The target is a DUF1492 domain-containing protein from Acetobacterium.

Target sequence: MQKQIRAEIEECVRERIRIKAFLDTVKMPKLRTVLQLTYIECLDVDEIAIRLDYCSRQIQRLQDQALDLLET

Starting minibinder sequence: SEFEKTIKEALKLIEIIEKLFKKGEIEEAAKLAEKNLKFVKKFRKKLKKNGASKKRIKKLNKIISALKGILFMVKIGSSPKNIVKNMEKNRKRL

Folding the sequences together gives this model.
Amino acid sequence: MQKQIRAEIEECVRERIRIKAFLDTVKMPKLRTVLQLTYIECLDVDEIAIRLDYCSRQIQRLQDQALDLLET
Amino acid sequence: SEFEKTIKEALKLIEIIEKLFKKGEIEEAAKLAEKNLKFVKKFRKKLKKNGASKKRIKKLNKIISALKGILFMVKIGSSPKNIVKNMEKNRKRL
């Protein structure tokens, strides 16, 4: 039981490191930051808007732009 | 209306996708997300050709963005738990 819980925590940490390494390859700082807040910190659009002092619509546009750039 | 029915169907499919991730059915969830994305994209193209309002196109764009985000998370190897967490955060915007 305790070993299973520790293994799950370690896997979660490795997942975050892997995702962060991928996002660090995104060269546009605004897009990278929005992706990090969305997919690593798991903030919603309103939370990101507050964090970055943008309106929620601008965050949505940046998210869309980032996803379109990375779509292959 | 056809628009309201289509939105309702797309959102119901997103609920099913979330349930599949909760079961750990990653491949099936991704396949359904791709099918839903293609369906909604085709519908958006139809509505744009027919002069649909900006409000309706914005609603479709939100659904399309959610599905693209889901597929992105699968592509980069996010766990089903993390994907569900992100989907739950995004639900209120849909």

All structures here are computed, and every effect on binding is a prediction that no experiment has tested.

The first variant puts glutamate in place of the binder's Gly77, a loop residue whose backbone hydrogen-bonds to target Arg18. Predicted affinity falls, and the starting design remains the incumbent. The backbone bond survives, but the binder shifts and loses its hydrogen bond to target Asp64. The loop may depend on the backbone freedom of glycine.

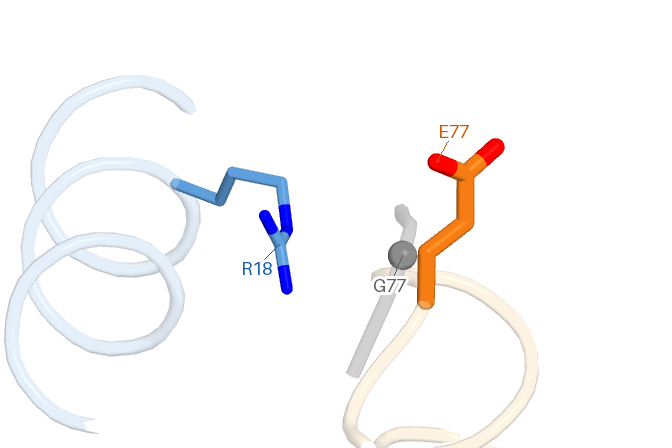
Glutamate in place of Gly77 near target Arg18, with the old side chain gray, the new one orange and target residues blue. These views use one predicted model apiece and draw its polar contacts as dashes; a bond that most other predictions lack is treated as absent in the text.

Next comes threonine in place of Ser65, which hydrogen-bonds from the binder's third helix to target Asp64. The modelled interaction gets stronger, and this variant becomes the incumbent. Thr65 keeps that bond, adds one to target Gln60, and packs against Gln60, Gln63 and Asp64. Binder Lys68 also gains a salt bridge to Asp64. Threonine probably suits this polar patch because it retains the hydroxyl while its extra methyl fills space.

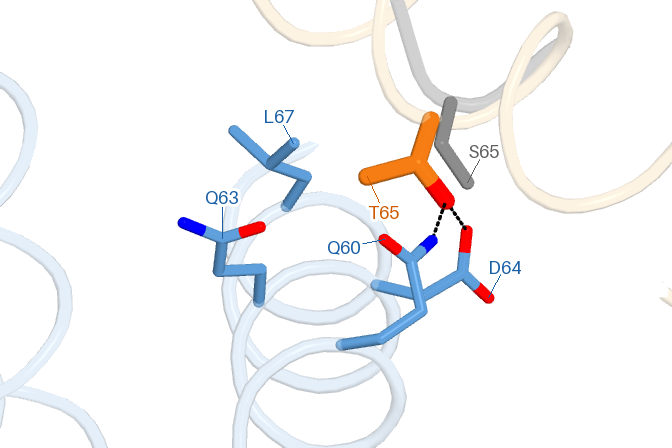
Threonine in place of Ser65, with target Gln60, Gln63, Asp64 and Leu67.

Two swaps follow together: tyrosine in place of Lys68 and glycine in place of Arg93. Lys68 forms salt bridges with target Asp64 and Asp68 and lies against Leu67, while Arg93, in the fourth helix, rests on target Val45 and pairs with Asp46. The variant is predicted to bind far worse. No reliable bound arrangement emerges. Both swaps remove a positive charge facing acidic residues, and either could be responsible.

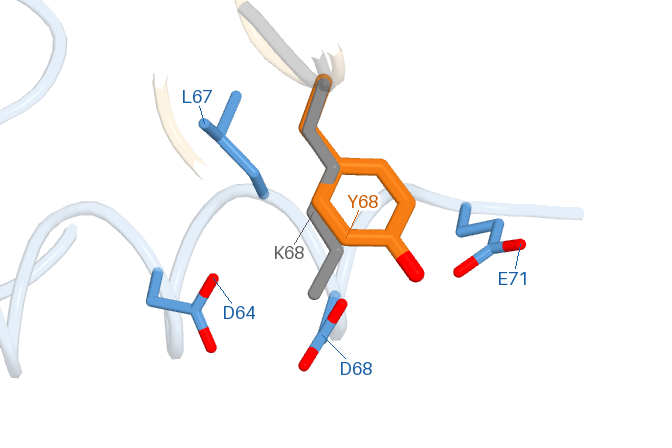
Tyrosine in place of Lys68, overlaid on the incumbent's pose, with target Asp64, Leu67, Asp68 and Glu71.

Another variant carries leucine in place of Lys75 and tyrosine in place of Arg93. Lys75 only grazes target Leu70 and Thr72, and Arg93 has its contacts with Val45 and Asp46. The pair comes out behind in the prediction. Leu75 finds no lasting partner. Tyr93 packs along target Asp44, Val45 and Asp46 and hydrogen-bonds to both aspartates, but cannot form a salt bridge. The lost charge pairing may matter, though the swaps are not tested separately.

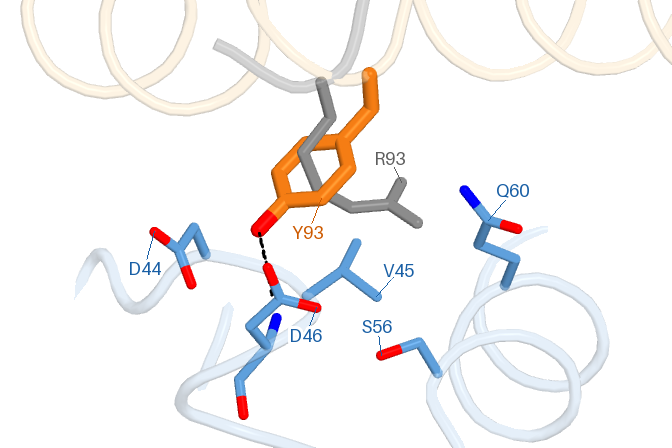
Tyrosine in place of Arg93, with target Asp44, Val45, Asp46, Ser56 and Gln60.

Isoleucine in place of Thr65 is then combined with arginine in place of Lys68. The old residues share target Asp64, with Thr65 also touching Gln60 and Gln63, and Lys68 touching Leu67 and Asp68. Predicted affinity falls sharply, and the model cannot place the binder with confidence. Isoleucine lacks the hydrogen-bonding hydroxyl, and arginine keeps the charge in a bulkier shape. Either change might disrupt this patch.

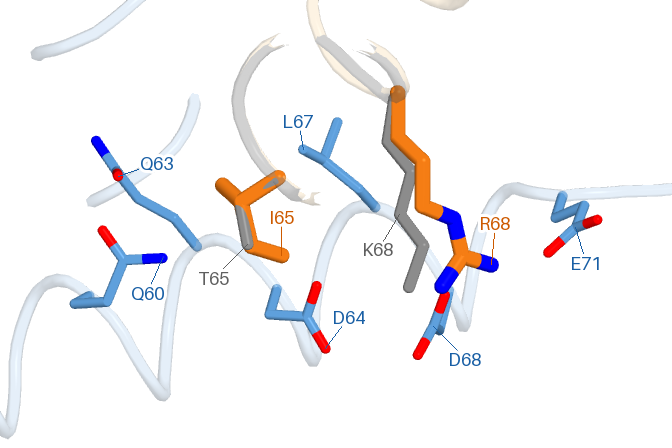
Isoleucine in place of Thr65 and arginine in place of Lys68, overlaid on the incumbent's pose, with target Gln60, Gln63, Asp64, Leu67, Asp68 and Glu71.

In the fourth helix, arginine goes in place of Lys89, which lies along the target's Cys42, Leu43 and Asp44 loop and forms a salt bridge with Glu47. The swap is predicted to be very damaging. Arg89 touches only Cys42, hydrogen-bonding to its backbone, and binder Lys85 and Asn86 lose their packing on that residue. The slimmer lysine seems to fit this loop better than arginine with its broad tip.

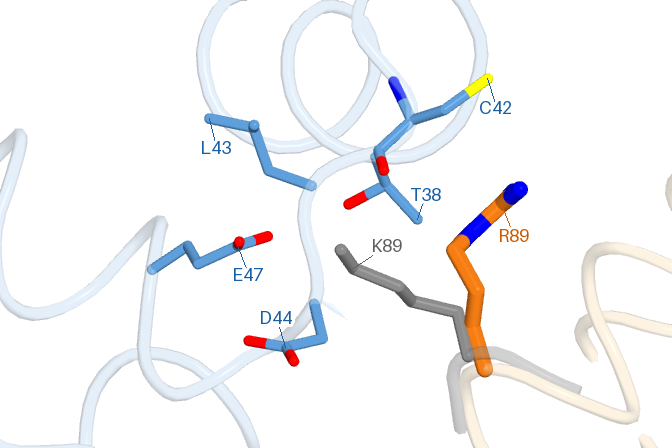
Arginine in place of Lys89, with target Thr38, Cys42, Leu43, Asp44 and Glu47.

Arginine in place of Lys89 appears again, now with arginine in place of Ser78, a binder loop residue that skims target Glu15 and Ile19. The modelled interaction is weaker than the incumbent's, though by less than with Arg89 alone. Arg78 pairs with target Glu15, packs against Ile19 and Ile40, and hydrogen-bonds to the backbone of Tyr39 and Ile40. Arg89 reaches Glu47 this time but still misses Leu43 and Asp44. A longer side chain at 78 may offset part of the cost.

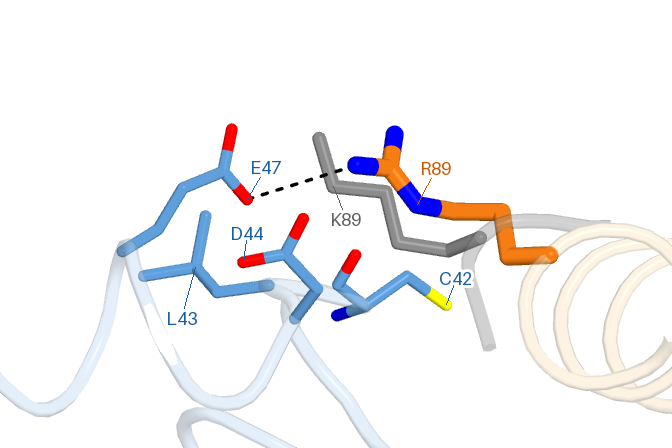
Arginine in place of Lys89, with target Cys42, Leu43, Asp44 and Glu47.

A single swap puts asparagine in place of Lys68, the binder's link to target Asp64, Leu67 and Asp68. This variant comes out far behind in the prediction, with no dependable placement on the target. Asparagine is short and neutral, so it presumably cannot replace a charge that reaches both aspartates.

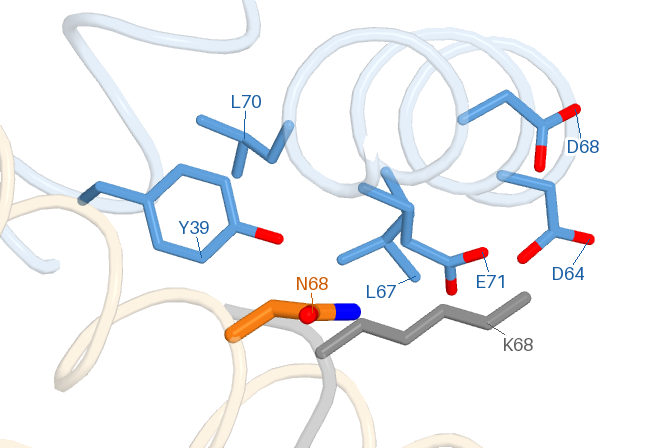
Asparagine in place of Lys68, with target Tyr39, Asp64, Leu67, Asp68, Leu70 and Glu71.

The next variant has methionine in place of Phe72, whose ring projects from the third helix among target Phe22, Tyr39, Leu67 and Leu70. It is predicted to bind much worse. Met72 keeps most of those neighbors but loses Leu70, and binder Thr65 lets go of target Gln60. A flexible chain probably fills this hydrophobic site less well than a flat, rigid ring.

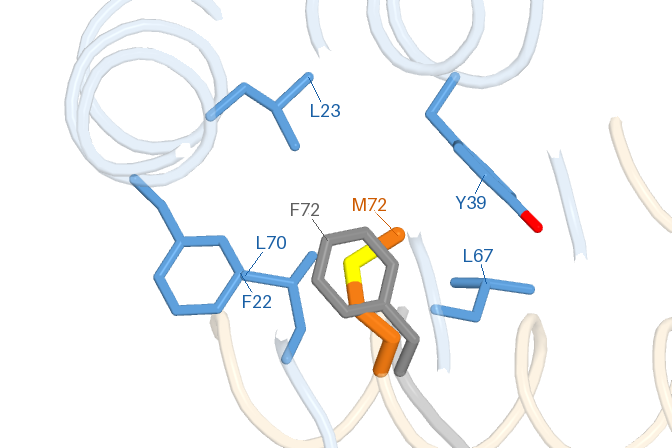
Methionine in place of Phe72, with target Phe22, Leu23, Tyr39, Leu67 and Leu70.

Valine in place of Ile76 is paired with glutamate in place of Ser78. Ile76 packs against target Ile19 and Phe22, while Ser78 makes glancing contact with Glu15 and Ile19. The modelled interaction gets much weaker. The binder shifts, Val76 trades Ile19 for Leu70, and Glu78 only brushes Glu15 and Arg18. Reduced hydrophobic reach and a negative charge near Glu15 are both plausible causes.

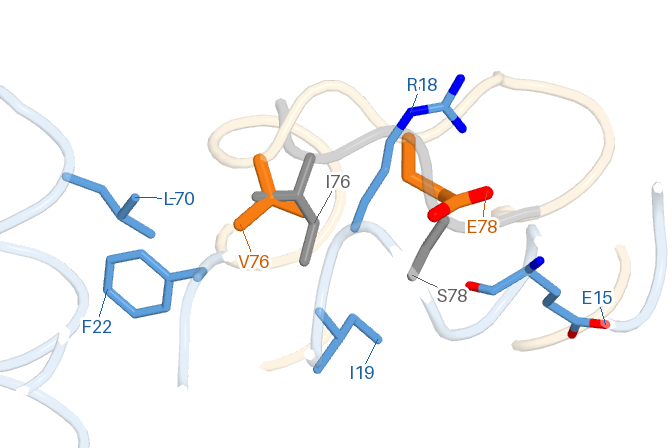
Valine in place of Ile76 and glutamate in place of Ser78, with target Glu15, Arg18, Ile19, Phe22 and Leu70.

Then come asparagine in place of Lys58 and proline in place of Lys85. Lys58, in the third helix, sits near the like-charged target Arg57, and Lys85, in the fourth, rests on Cys42. The pair is predicted to be tolerated, with about equal binding, and the incumbent stays. Asn58 hardly meets Arg57, and both Pro85 and binder Asn86 lose touch with Cys42. Relief of repulsion could balance the lost packing, or neither position may contribute much.

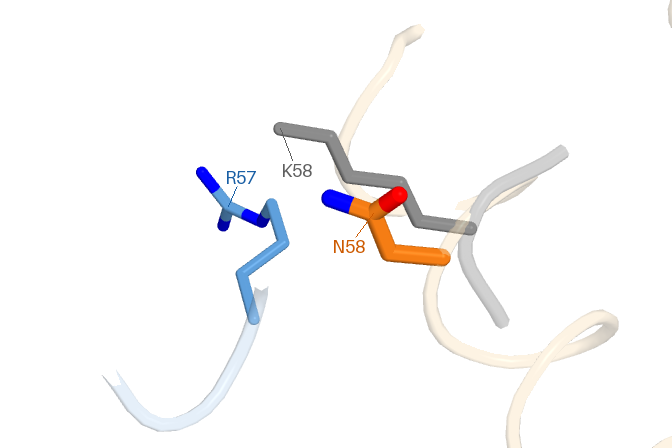
Asparagine in place of Lys58, with target Arg57.

The same position now takes arginine in place of Lys58, alongside methionine in place of Ser78. The old residues offer only a like charge near target Arg57 and a light touch on Glu15 and Ile19. Predicted affinity rises, and both swaps join Thr65 in the new incumbent. Met78 packs against target Ile19 and Tyr39, plausibly extending the hydrophobic contact around binder Phe72 and Ile76. Arg58 still faces a like charge but now packs against Arg57. The gain cannot be assigned to either swap alone.

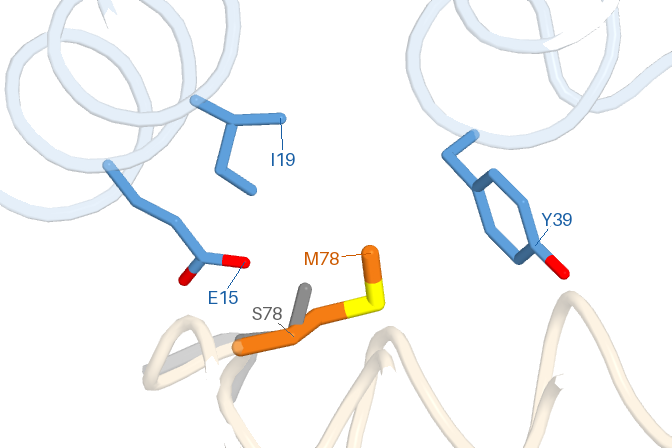
Methionine in place of Ser78, with target Glu15, Ile19 and Tyr39.

Glutamate goes in place of Lys75, which in this incumbent hydrogen-bonds to the backbone of target Leu70. Predicted affinity is essentially unchanged, and the swap is not kept. Glu75 instead hydrogen-bonds to and packs against Thr72, the target's last residue. One polar contact seems to substitute for another, whichever the charge.

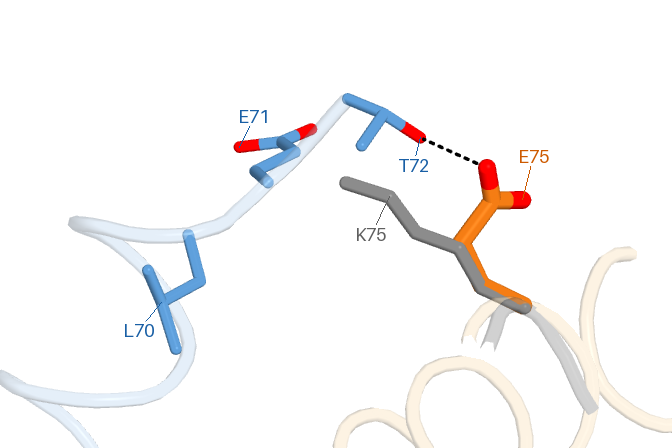
Glutamate in place of Lys75, with target Leu70, Glu71 and Thr72.

The following variant combines arginine in place of Asn61 with glutamate in place of Phe72. Asn61, in the third helix, hydrogen-bonds through its backbone to target Gln60. Phe72 now touches target Leu23 as well as Phe22, Tyr39, Leu67 and Leu70. The combination is predicted to be severely damaging, and the binder's position becomes uncertain. Burying a carboxylate among hydrophobic residues would be costly, although Arg61 may also contribute.

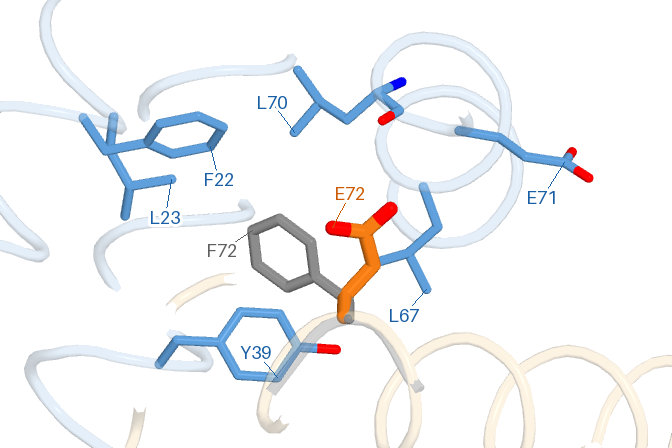
Glutamate in place of Phe72, overlaid on the incumbent's pose, with target Phe22, Leu23, Tyr39, Leu67, Leu70 and Glu71.

Asparagine in place of Phe72, on its own, puts an amide where the ring meets that same cluster of target residues. The modelled interaction again gets far weaker, and no convincing complex forms. Even without a charge, a small polar group appears unable to stand in for the ring.

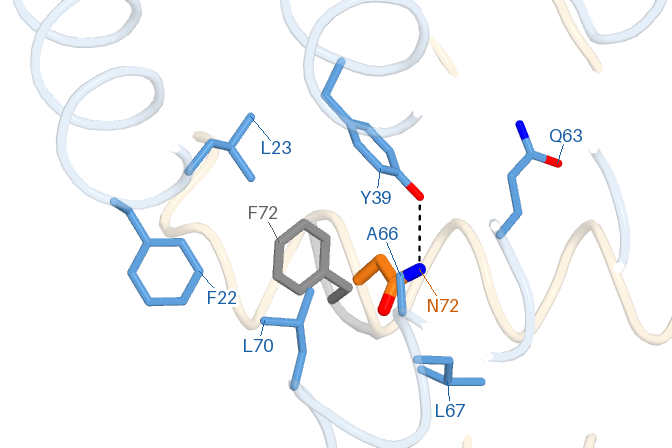
Asparagine in place of Phe72, with target Phe22, Leu23, Tyr39, Gln63, Ala66, Leu67 and Leu70.

Serine is tried in place of Lys68, which still bridges target Asp64 and Asp68 and lies against Leu67. The variant is predicted to bind worse. Ser68 keeps the Leu67 contact but neither salt bridge, and binder Thr65 loses its packing on target Gln63 and Asp64. This again suggests that lysine's charge and reach matter. The contacts do not explain why serine costs less than asparagine.

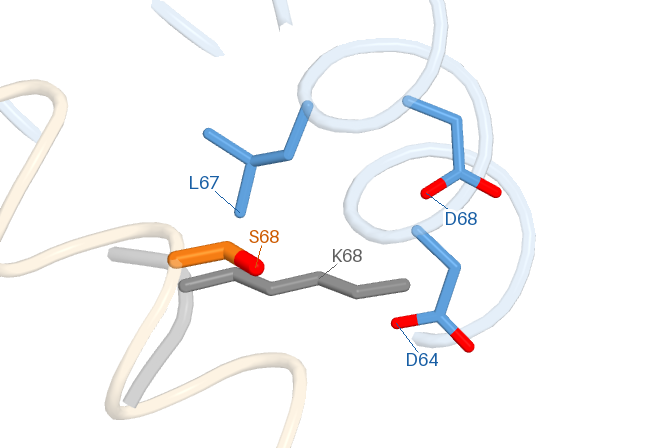
Serine in place of Lys68, with target Asp64, Leu67 and Asp68.

Valine goes in place of Phe72, the ring surrounded by target Phe22, Leu23, Tyr39, Leu67 and Leu70. It comes out behind the incumbent in the prediction. Val72 reaches only Leu67 and Leu70, so it is probably too small to span the site. Why it suffers less than methionine, which touches more of the site, is unclear.

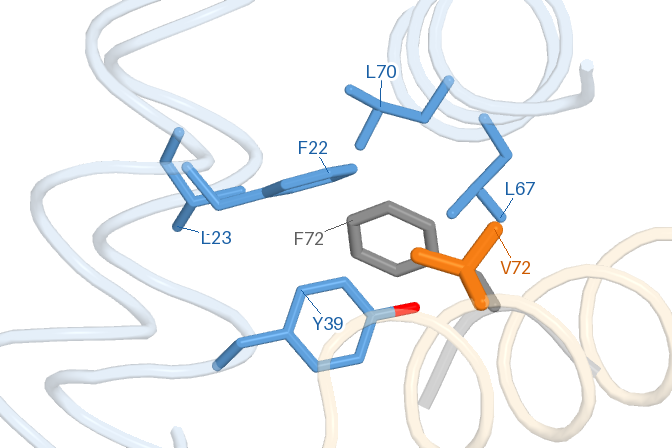
Valine in place of Phe72, with target Phe22, Leu23, Tyr39, Leu67 and Leu70.

The best design overall carries arginine in place of Lys58, threonine in place of Ser65 and methionine in place of Ser78. It is predicted to bind far better than the start, with a confidently modelled interface.

Final sequence: SEFEKTIKEALKLIEIIEKLFKKGEIEEAAKLAEKNLKFVKKFRKKLKKNGASKKRIRKLNKIITALKGILFMVKIGMSPKNIVKNMEKNRKRL

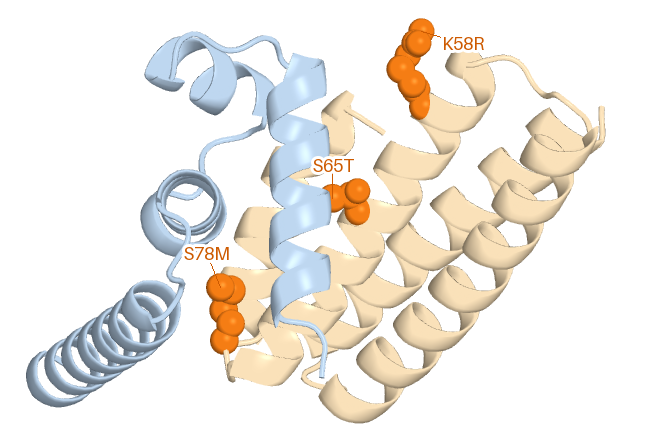
The final complex, with the target pale blue, the binder pale orange and the side chains that differ from the start as orange spheres.

For this target, the predictions favor a hydrophobic center with well-fitted polar contacts around it. Binder position 72 does best with phenylalanine among target Phe22, Leu23, Tyr39, Leu67 and Leu70, and every smaller, more flexible or polar replacement tried fares worse. Isoleucine at 76 and methionine at 78 extend that center over target Ile19, though the evidence for each comes from paired swaps. Glycine is preferred to glutamate at 77, between them.

Around the center, the predictions favor threonine at 65 for target Gln60, Gln63 and Asp64, lysine at 68 for Asp64 and Asp68, and lysine at 89 for the Cys42 loop and Glu47. Arginine at 93, facing target Asp46, looks worth keeping, though it is never changed alone. Positions 58, 75 and 85 appear more forgiving. The changes to avoid are losing the ring at 72, putting a short neutral residue at 68, and treating arginine as equivalent to lysine at 89.